Researcher: Which surface does this 94-residue minibinder cover on its target, an imm11 family protein from Vibrio?

Target: MMYYVLTEFYYKDIYFSYSDRNEFDYLDAQQGKVEENKELLYEIEEIDGKIGCYDILPTLGLPLVSKKFVEKFMYLLGEEIVTFPACIIDNKGNVNRNFLAIYVVNCYKCIELNKSSVKYKTYRSGIKSMRIVDLYLDSEKVGTSSIFRLKEKNGYTIVTKEFKDKCGSFNGLHFQEINL

Starting binder: GDDDPFAPQRNPELRELFLRRMQRAQAELVLRLARKAWREKNGLEDDTPENQARFMQEMFADPDNPDEPFTFDSIEDEDEALEYALLALELLKQ

Predicted structure:
Amino acid sequence: MMYYVLTEFYYKDIYFSYSDRNEFDYLDAQQGKVEENKELLYEIEEIDGKIGCYDILPTLGLPLVSKKFVEKFMYLLGEEIVTFPACIIDNKGNVNRNFLAIYVVNCYKCIELNKSSVKYKTYRSGIKSMRIVDLYLDSEKVGTSSIFRLKEKNGYTIVTKEFKDKCGSFNGLHFQEINL
Amino acid sequence: GDDDPFAPQRNPELRELFLRRMQRAQAELVLRLARKAWREKNGLEDDTPENQARFMQEMFADPDNPDEPFTFDSIEDEDEALEYALLALELLKQ
């Protein structure tokens, strides 16, 4: 069982931002609490000419994926992934509707703490957090899932090797192998 | 190249830089949402610098140093900034 951390990038240091104008706020959207057919609005300073090169876009919010991406993983729809229509608007009023927002359904507590190197940090307000130095997973905690999130730590999307291999023609992705 | 649409995929330093900046931006977005929720609870319409400072003081002031100003920019760790922002939003949505 090989797992990878999936991350998304644009060629510039920019991100497509979930808009305050949406009916569902950022936290609700991150939890999939969005009406099925409601279009999600994302904002950016400028939609440039390279956006069409990408199959996934970096966002503040649910990631945005191309229709080609959704077609490849249609067999996961309704089970492991859910998609929502999306509209990207820039400061000049140009729009792009060629991407969908993707919600990864499965979220597991699956860090193998006996093997992982983690640090716990207490901040001046009393807030405590986990910082992952070396990540190991307990594969028995994830079952047969192809794509899932970590419950212990926000911001980690984990995929199987089979998922990664199906993304071989896609642009805008990086896969970091997880230690075994 | 600087025109290569896939440069971050091939450059670990660039990936790390972009990820850190995105994480900070995410924290700022979440914090803005928490501050909006706080303003609504307090009947405040405008996001003035005074309301921003009051929000930060009420949510994050060190109880041992309550007069010390707290600003989001004083948080050097992107992970810490996100933790503060998420905590504030959770508390205000209860």

Modeller: Binder helix 1 lies across target F9, Y15, Y26 and L60, while helix 3 meets target L27, K153 and the strands bearing Y123 and I127. All structures and outcomes here are computed, and none is measured.

Researcher: What does E83D do in helix 3?

Modeller: Predicted binding is unchanged. The shorter acid loses contact with target S129 but keeps the salt bridge to K153. The start remains the working design.

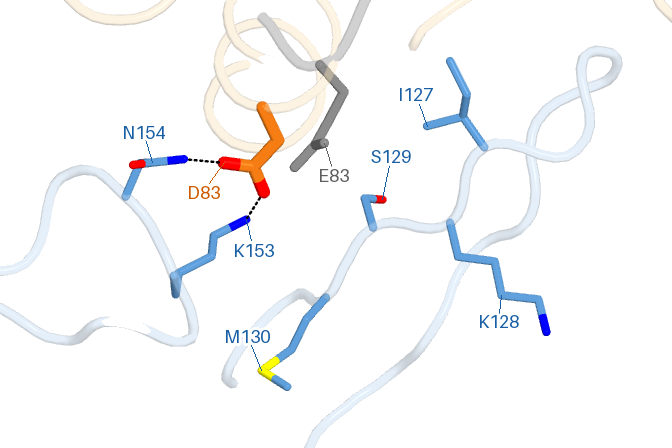
E83D near target S129 and K153, with the old side chain gray, the new one orange and target residues blue. Here and below, any dashes link polar atoms that lie close in one sampled model; only those that persist from model to model count as bonds in the text.

Researcher: And L19F/D79Q, in helices 1 and 3?

Modeller: The pair comes out level in the prediction. Position 19 moves from target F9 to T7. Q79 still touches target K153 but trades that salt bridge for a hydrogen bond to Y156.

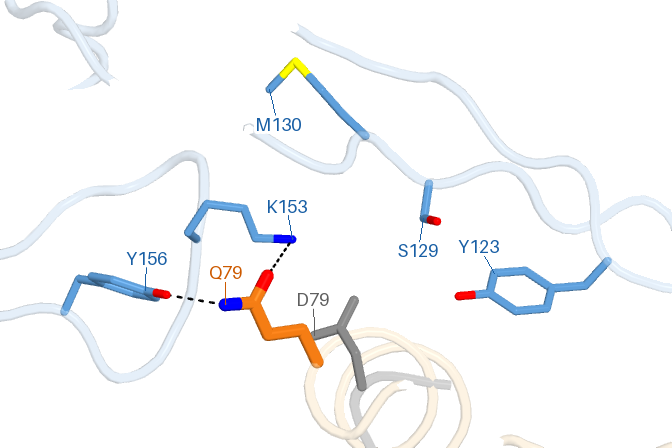
D79Q beside target K153 and Y156.

Researcher: What about E80D in helix 3?

Modeller: Expected affinity stays about the same. The acid leaves target Y123, meets R131 and pairs with K153, possibly an even exchange.

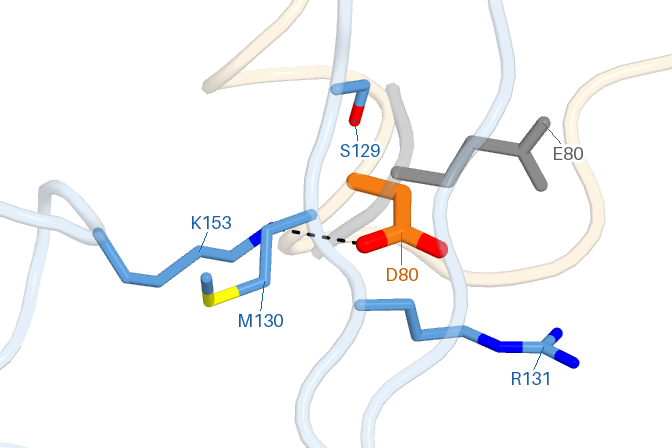
E80D near target R131 and K153, with the old binder overlaid on the new pose.

Researcher: R32H, in helix 1?

Modeller: The predicted effect is neutral. Arginine forms a salt bridge with target D20, which histidine only grazes, so that bridge seems dispensable.

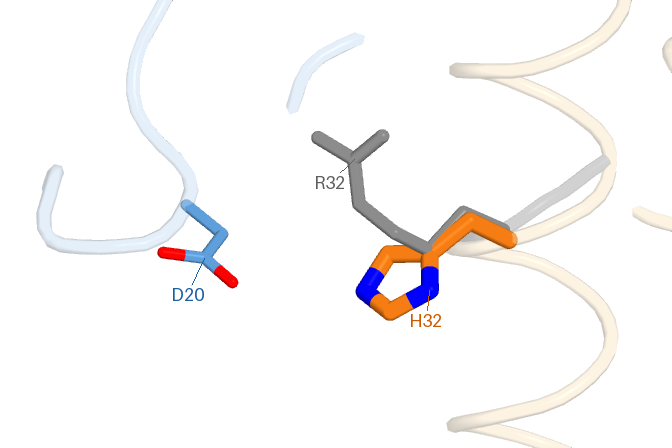
R32H beside target D20.

Researcher: How does R21K/E80D fare?

Modeller: It ties with the working design in the prediction. Lysine preserves the positive charge in helix 1 and the bridge to target D13. D80 now only skims target R131 and K153, so its earlier pairing looks unreliable.

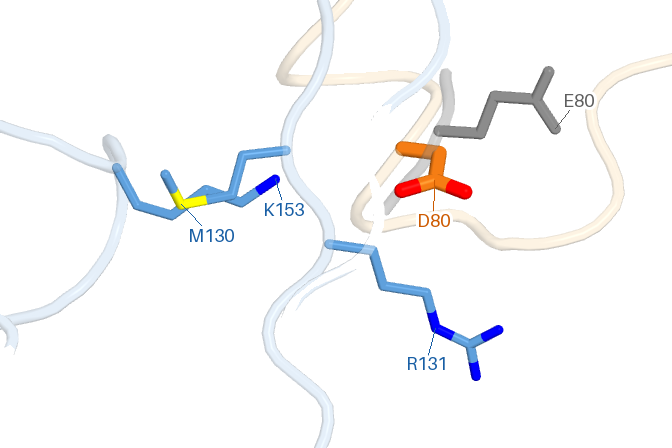
E80D near target M130, R131 and K153, with the old binder overlaid on the new pose.

Researcher: And Q9K, in the opening loop?

Modeller: No shift in affinity is expected. The side chain moves from target G172 to F9, while binder F18 gains target Y10, Y15 and P58 but loses D13.

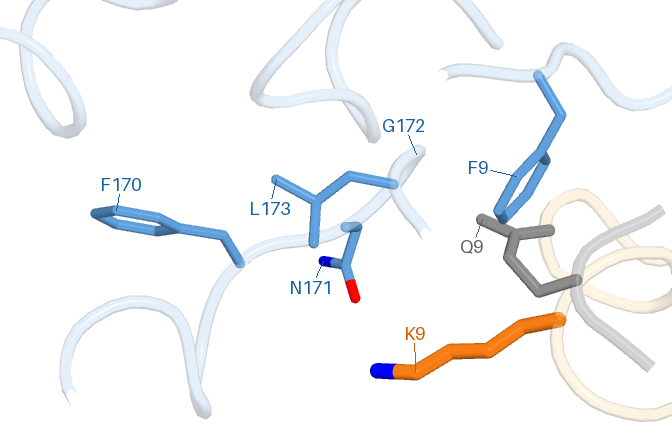
Q9K near target F9 and G172.

Researcher: What of L33M in helix 1?

Modeller: Predicted binding holds steady. Flexible methionine keeps leucine's contact with target Y26 and also reaches Y18 and D20, without evident benefit. None of the changes so far is kept.

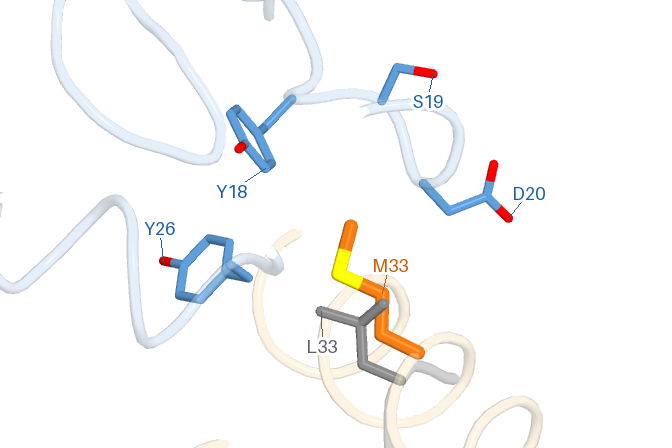
L33M among target Y18, D20 and Y26.

Researcher: I75F, in the loop before helix 3?

Modeller: This is expected to enhance affinity, and it enters the working design. Neither residue touches the target steadily, so the contacts don't explain the gain. The larger ring might help settle the loop.

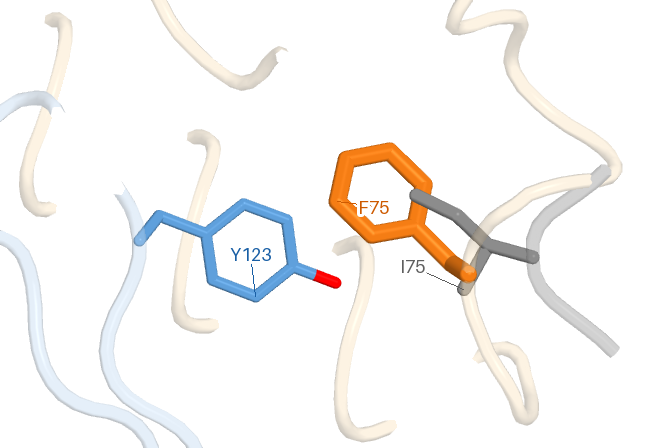
I75F and target Y123, with the old binder overlaid on the new pose.

Researcher: A61L, in the loop after helix 2?

Modeller: Predicted binding is unchanged, so alanine stays. It has no stable target contact here, and leucine merely brushes target R124, probably burying little surface.

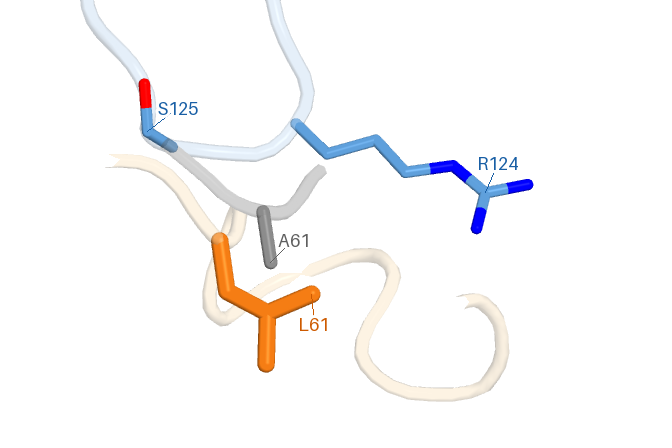
A61L near target R124 and S125.

Researcher: What does Q26E do in helix 1?

Modeller: The candidate comes out ahead in the prediction and becomes the working design. Like glutamine, glutamate hydrogen-bonds to target Y26 and touches L60, and it also rests against that tyrosine. Elsewhere, binder M59 gains a backbone hydrogen bond with target S125, and binder E76 a salt bridge with target R131, though binder F6 and Y84 lose contacts. The benefit may lie partly in these distant adjustments.

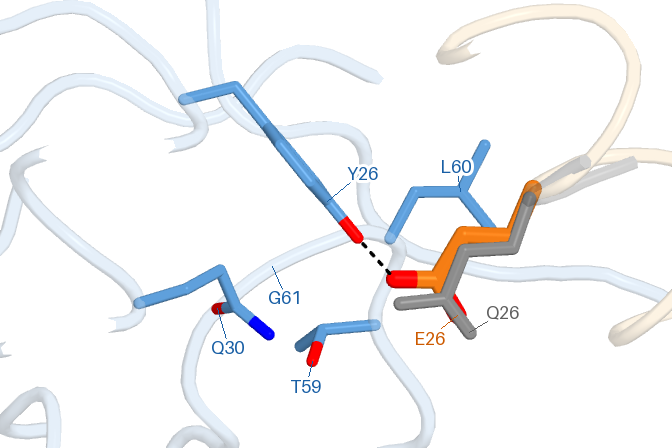
Q26E among target Y26, L60 and G61.

Researcher: And E26V?

Modeller: It is expected to be a weaker binder, so E26 stays. Short, branched valine cannot make the hydrogen bond and hardly reaches target Y26 or L60. Binder M59 also lets go of target S125. This position seems to need a longer, polar side chain.

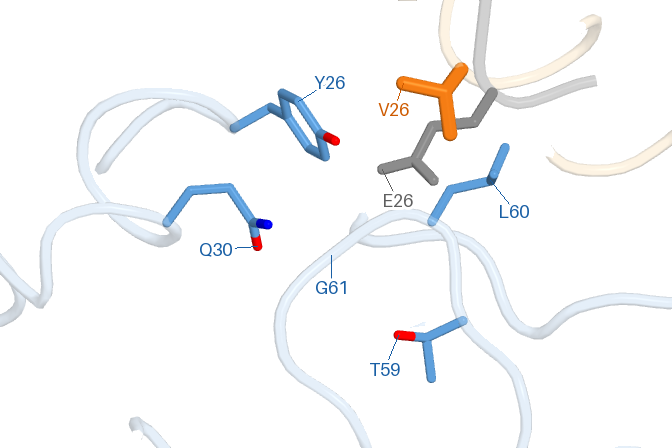
E26V among target Y26, L60 and G61.

Researcher: What about L29M/D77W?

Modeller: The predicted effect is neutral, and neither is kept. In helix 1, methionine covers target Y26 and L60 as leucine does. Tryptophan forfeits the loop's salt bridge from position 77 to target R131 and finds no lasting partner. Binder E80 replaces D79 in pairing with target K153.

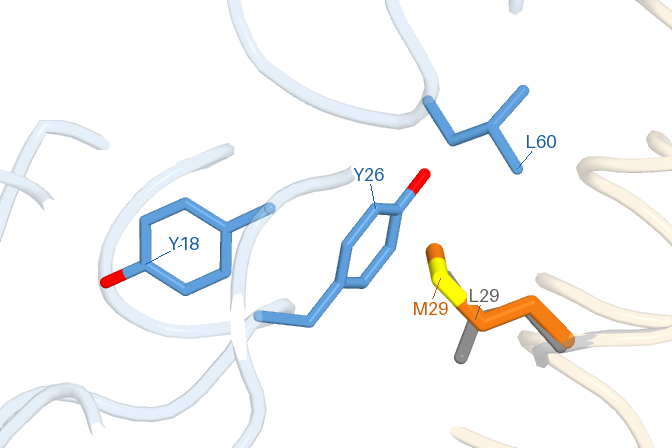
L29M beside target Y18, Y26 and L60.

Researcher: Y84A/E90M, both in helix 3?

Modeller: Predicted binding is greatly improved, and both are carried forward. Tyrosine touches target K121, Y123 and S129, hydrogen-bonding to the serine, whereas alanine touches only Y123. Binder F75 now reaches that ring, and binder E80 hydrogen-bonds to target S129, so removing bulk may let neighbours settle in. Position 90 stays against target L27. This candidate alone cannot separate the two changes.

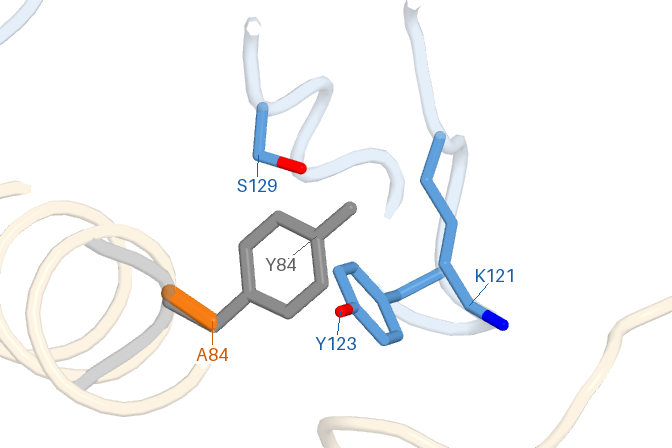
Y84A beside target K121, Y123 and S129.

Researcher: How does E58D/E83D compare?

Modeller: It is level in the prediction and is set aside. In helix 2, either acid at 58 only grazes target R124 and S125. D83 keeps hydrogen bonds to target N154 and exchanges S129 for the backbone of M130.

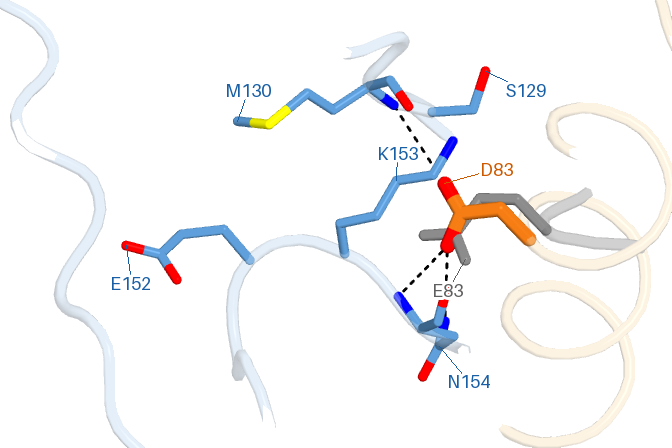
E83D near target S129, M130, K153 and N154.

Researcher: And the reversal M90E?

Modeller: Expected affinity is about the same, and M90 stays. Methionine lies against target L27, while glutamate scarcely meets L27 or N154. Since the advantage survives with glutamate restored, Y84A appears to account for the large predicted gain.

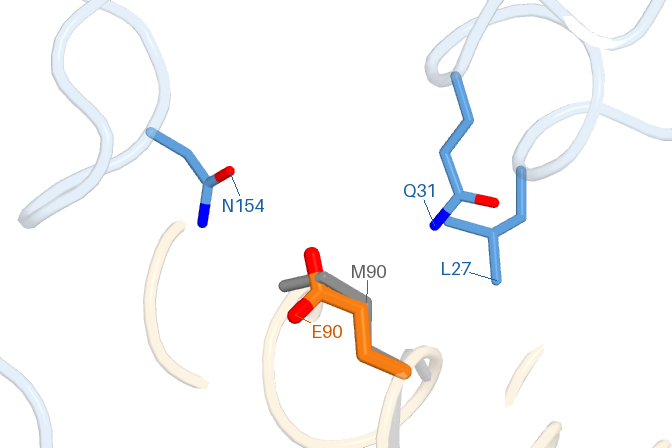
M90E near target L27 and N154.

Researcher: A25S, in helix 1?

Modeller: Predicted binding does not move, and alanine remains. Serine is apparently small enough to fit the same space against target Y15 and L60.

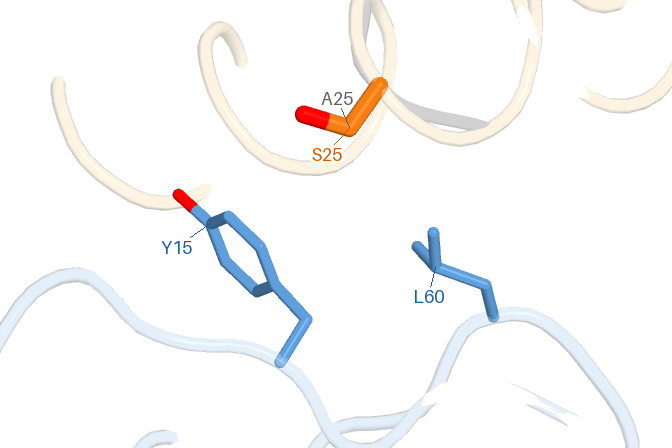
A25S beside target Y15 and L60.

Researcher: What happens with E26Q?

Modeller: The prediction is a tie, so E26 stays. Glutamine keeps the hydrogen bond to target Y26 and the L60 contact, but loses a bond to the G61 backbone. Glutamate's earlier advantage thus seems to depend on the surrounding design. Reach and hydrogen bonding, which both offer and valine lacks, may matter more than charge.

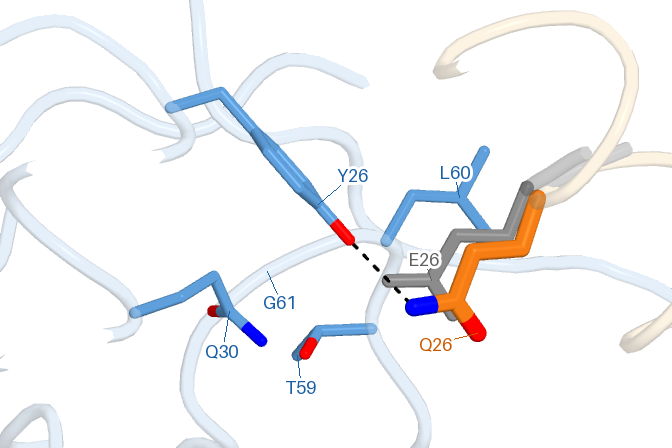
E26Q among target Y26, L60 and G61.

Researcher: And M22R/E83D?

Modeller: Predicted binding is unchanged, and neither is adopted. In helix 1, arginine retains methionine's contacts with target Y15 and P58, adding a salt bridge to E8 and hydrogen bonds to the E8 and T59 backbones. D83 pairs with target K153. Losing the links from binder E76 and E80 to target R131 and S129 may offset these additions.

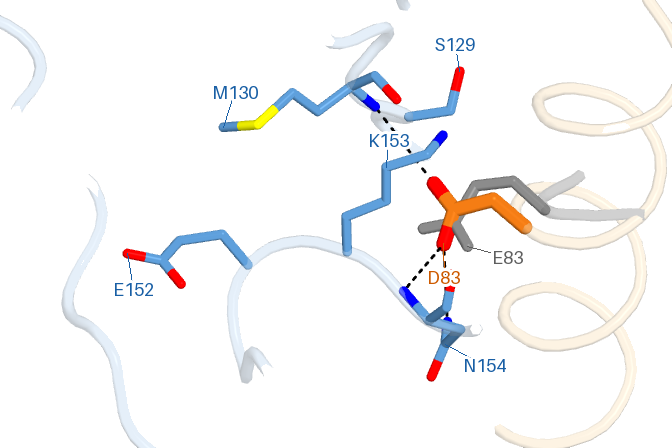
E83D near target M130, K153 and N154.

Researcher: Which design ranks highest overall?

Modeller: The one carrying Q26E/I75F/Y84A/E90M. It is expected to be a far stronger binder than the start, and its interface is predicted with confidence.

Final binder: GDDDPFAPQRNPELRELFLRRMQRAEAELVLRLARKAWREKNGLEDDTPENQARFMQEMFADPDNPDEPFTFDSFEDEDEALEAALLALMLLKQ

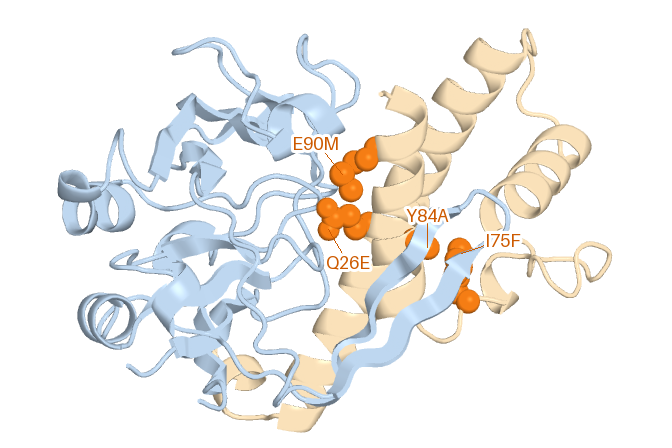
The final complex, with the target pale blue, the binder pale orange and side chains that differ from the start as orange spheres.

Researcher: What does this target want from a binder?

Modeller: The predictions favor a largely nonpolar helix 1 face, with binder F18, M22, A25, L29 and L33 covering target F9, Y15, P58, L60 and Y26. Within that face, binder position 26 suits glutamate or glutamine, which hydrogen-bond to target Y26.

Around target Y123, they favor an aromatic residue at binder position 75 and a small one at 84. Binder acids at 76, 77, 79, 80 and 83 meet target R131, K153, S129 and N154, although several tolerate replacement. Leucines in helix 3 cover target L27 and I127.

The predictions argue against valine at binder position 26 and bulky tyrosine at 84, and against assuming that an extra contact or salt bridge will enhance affinity.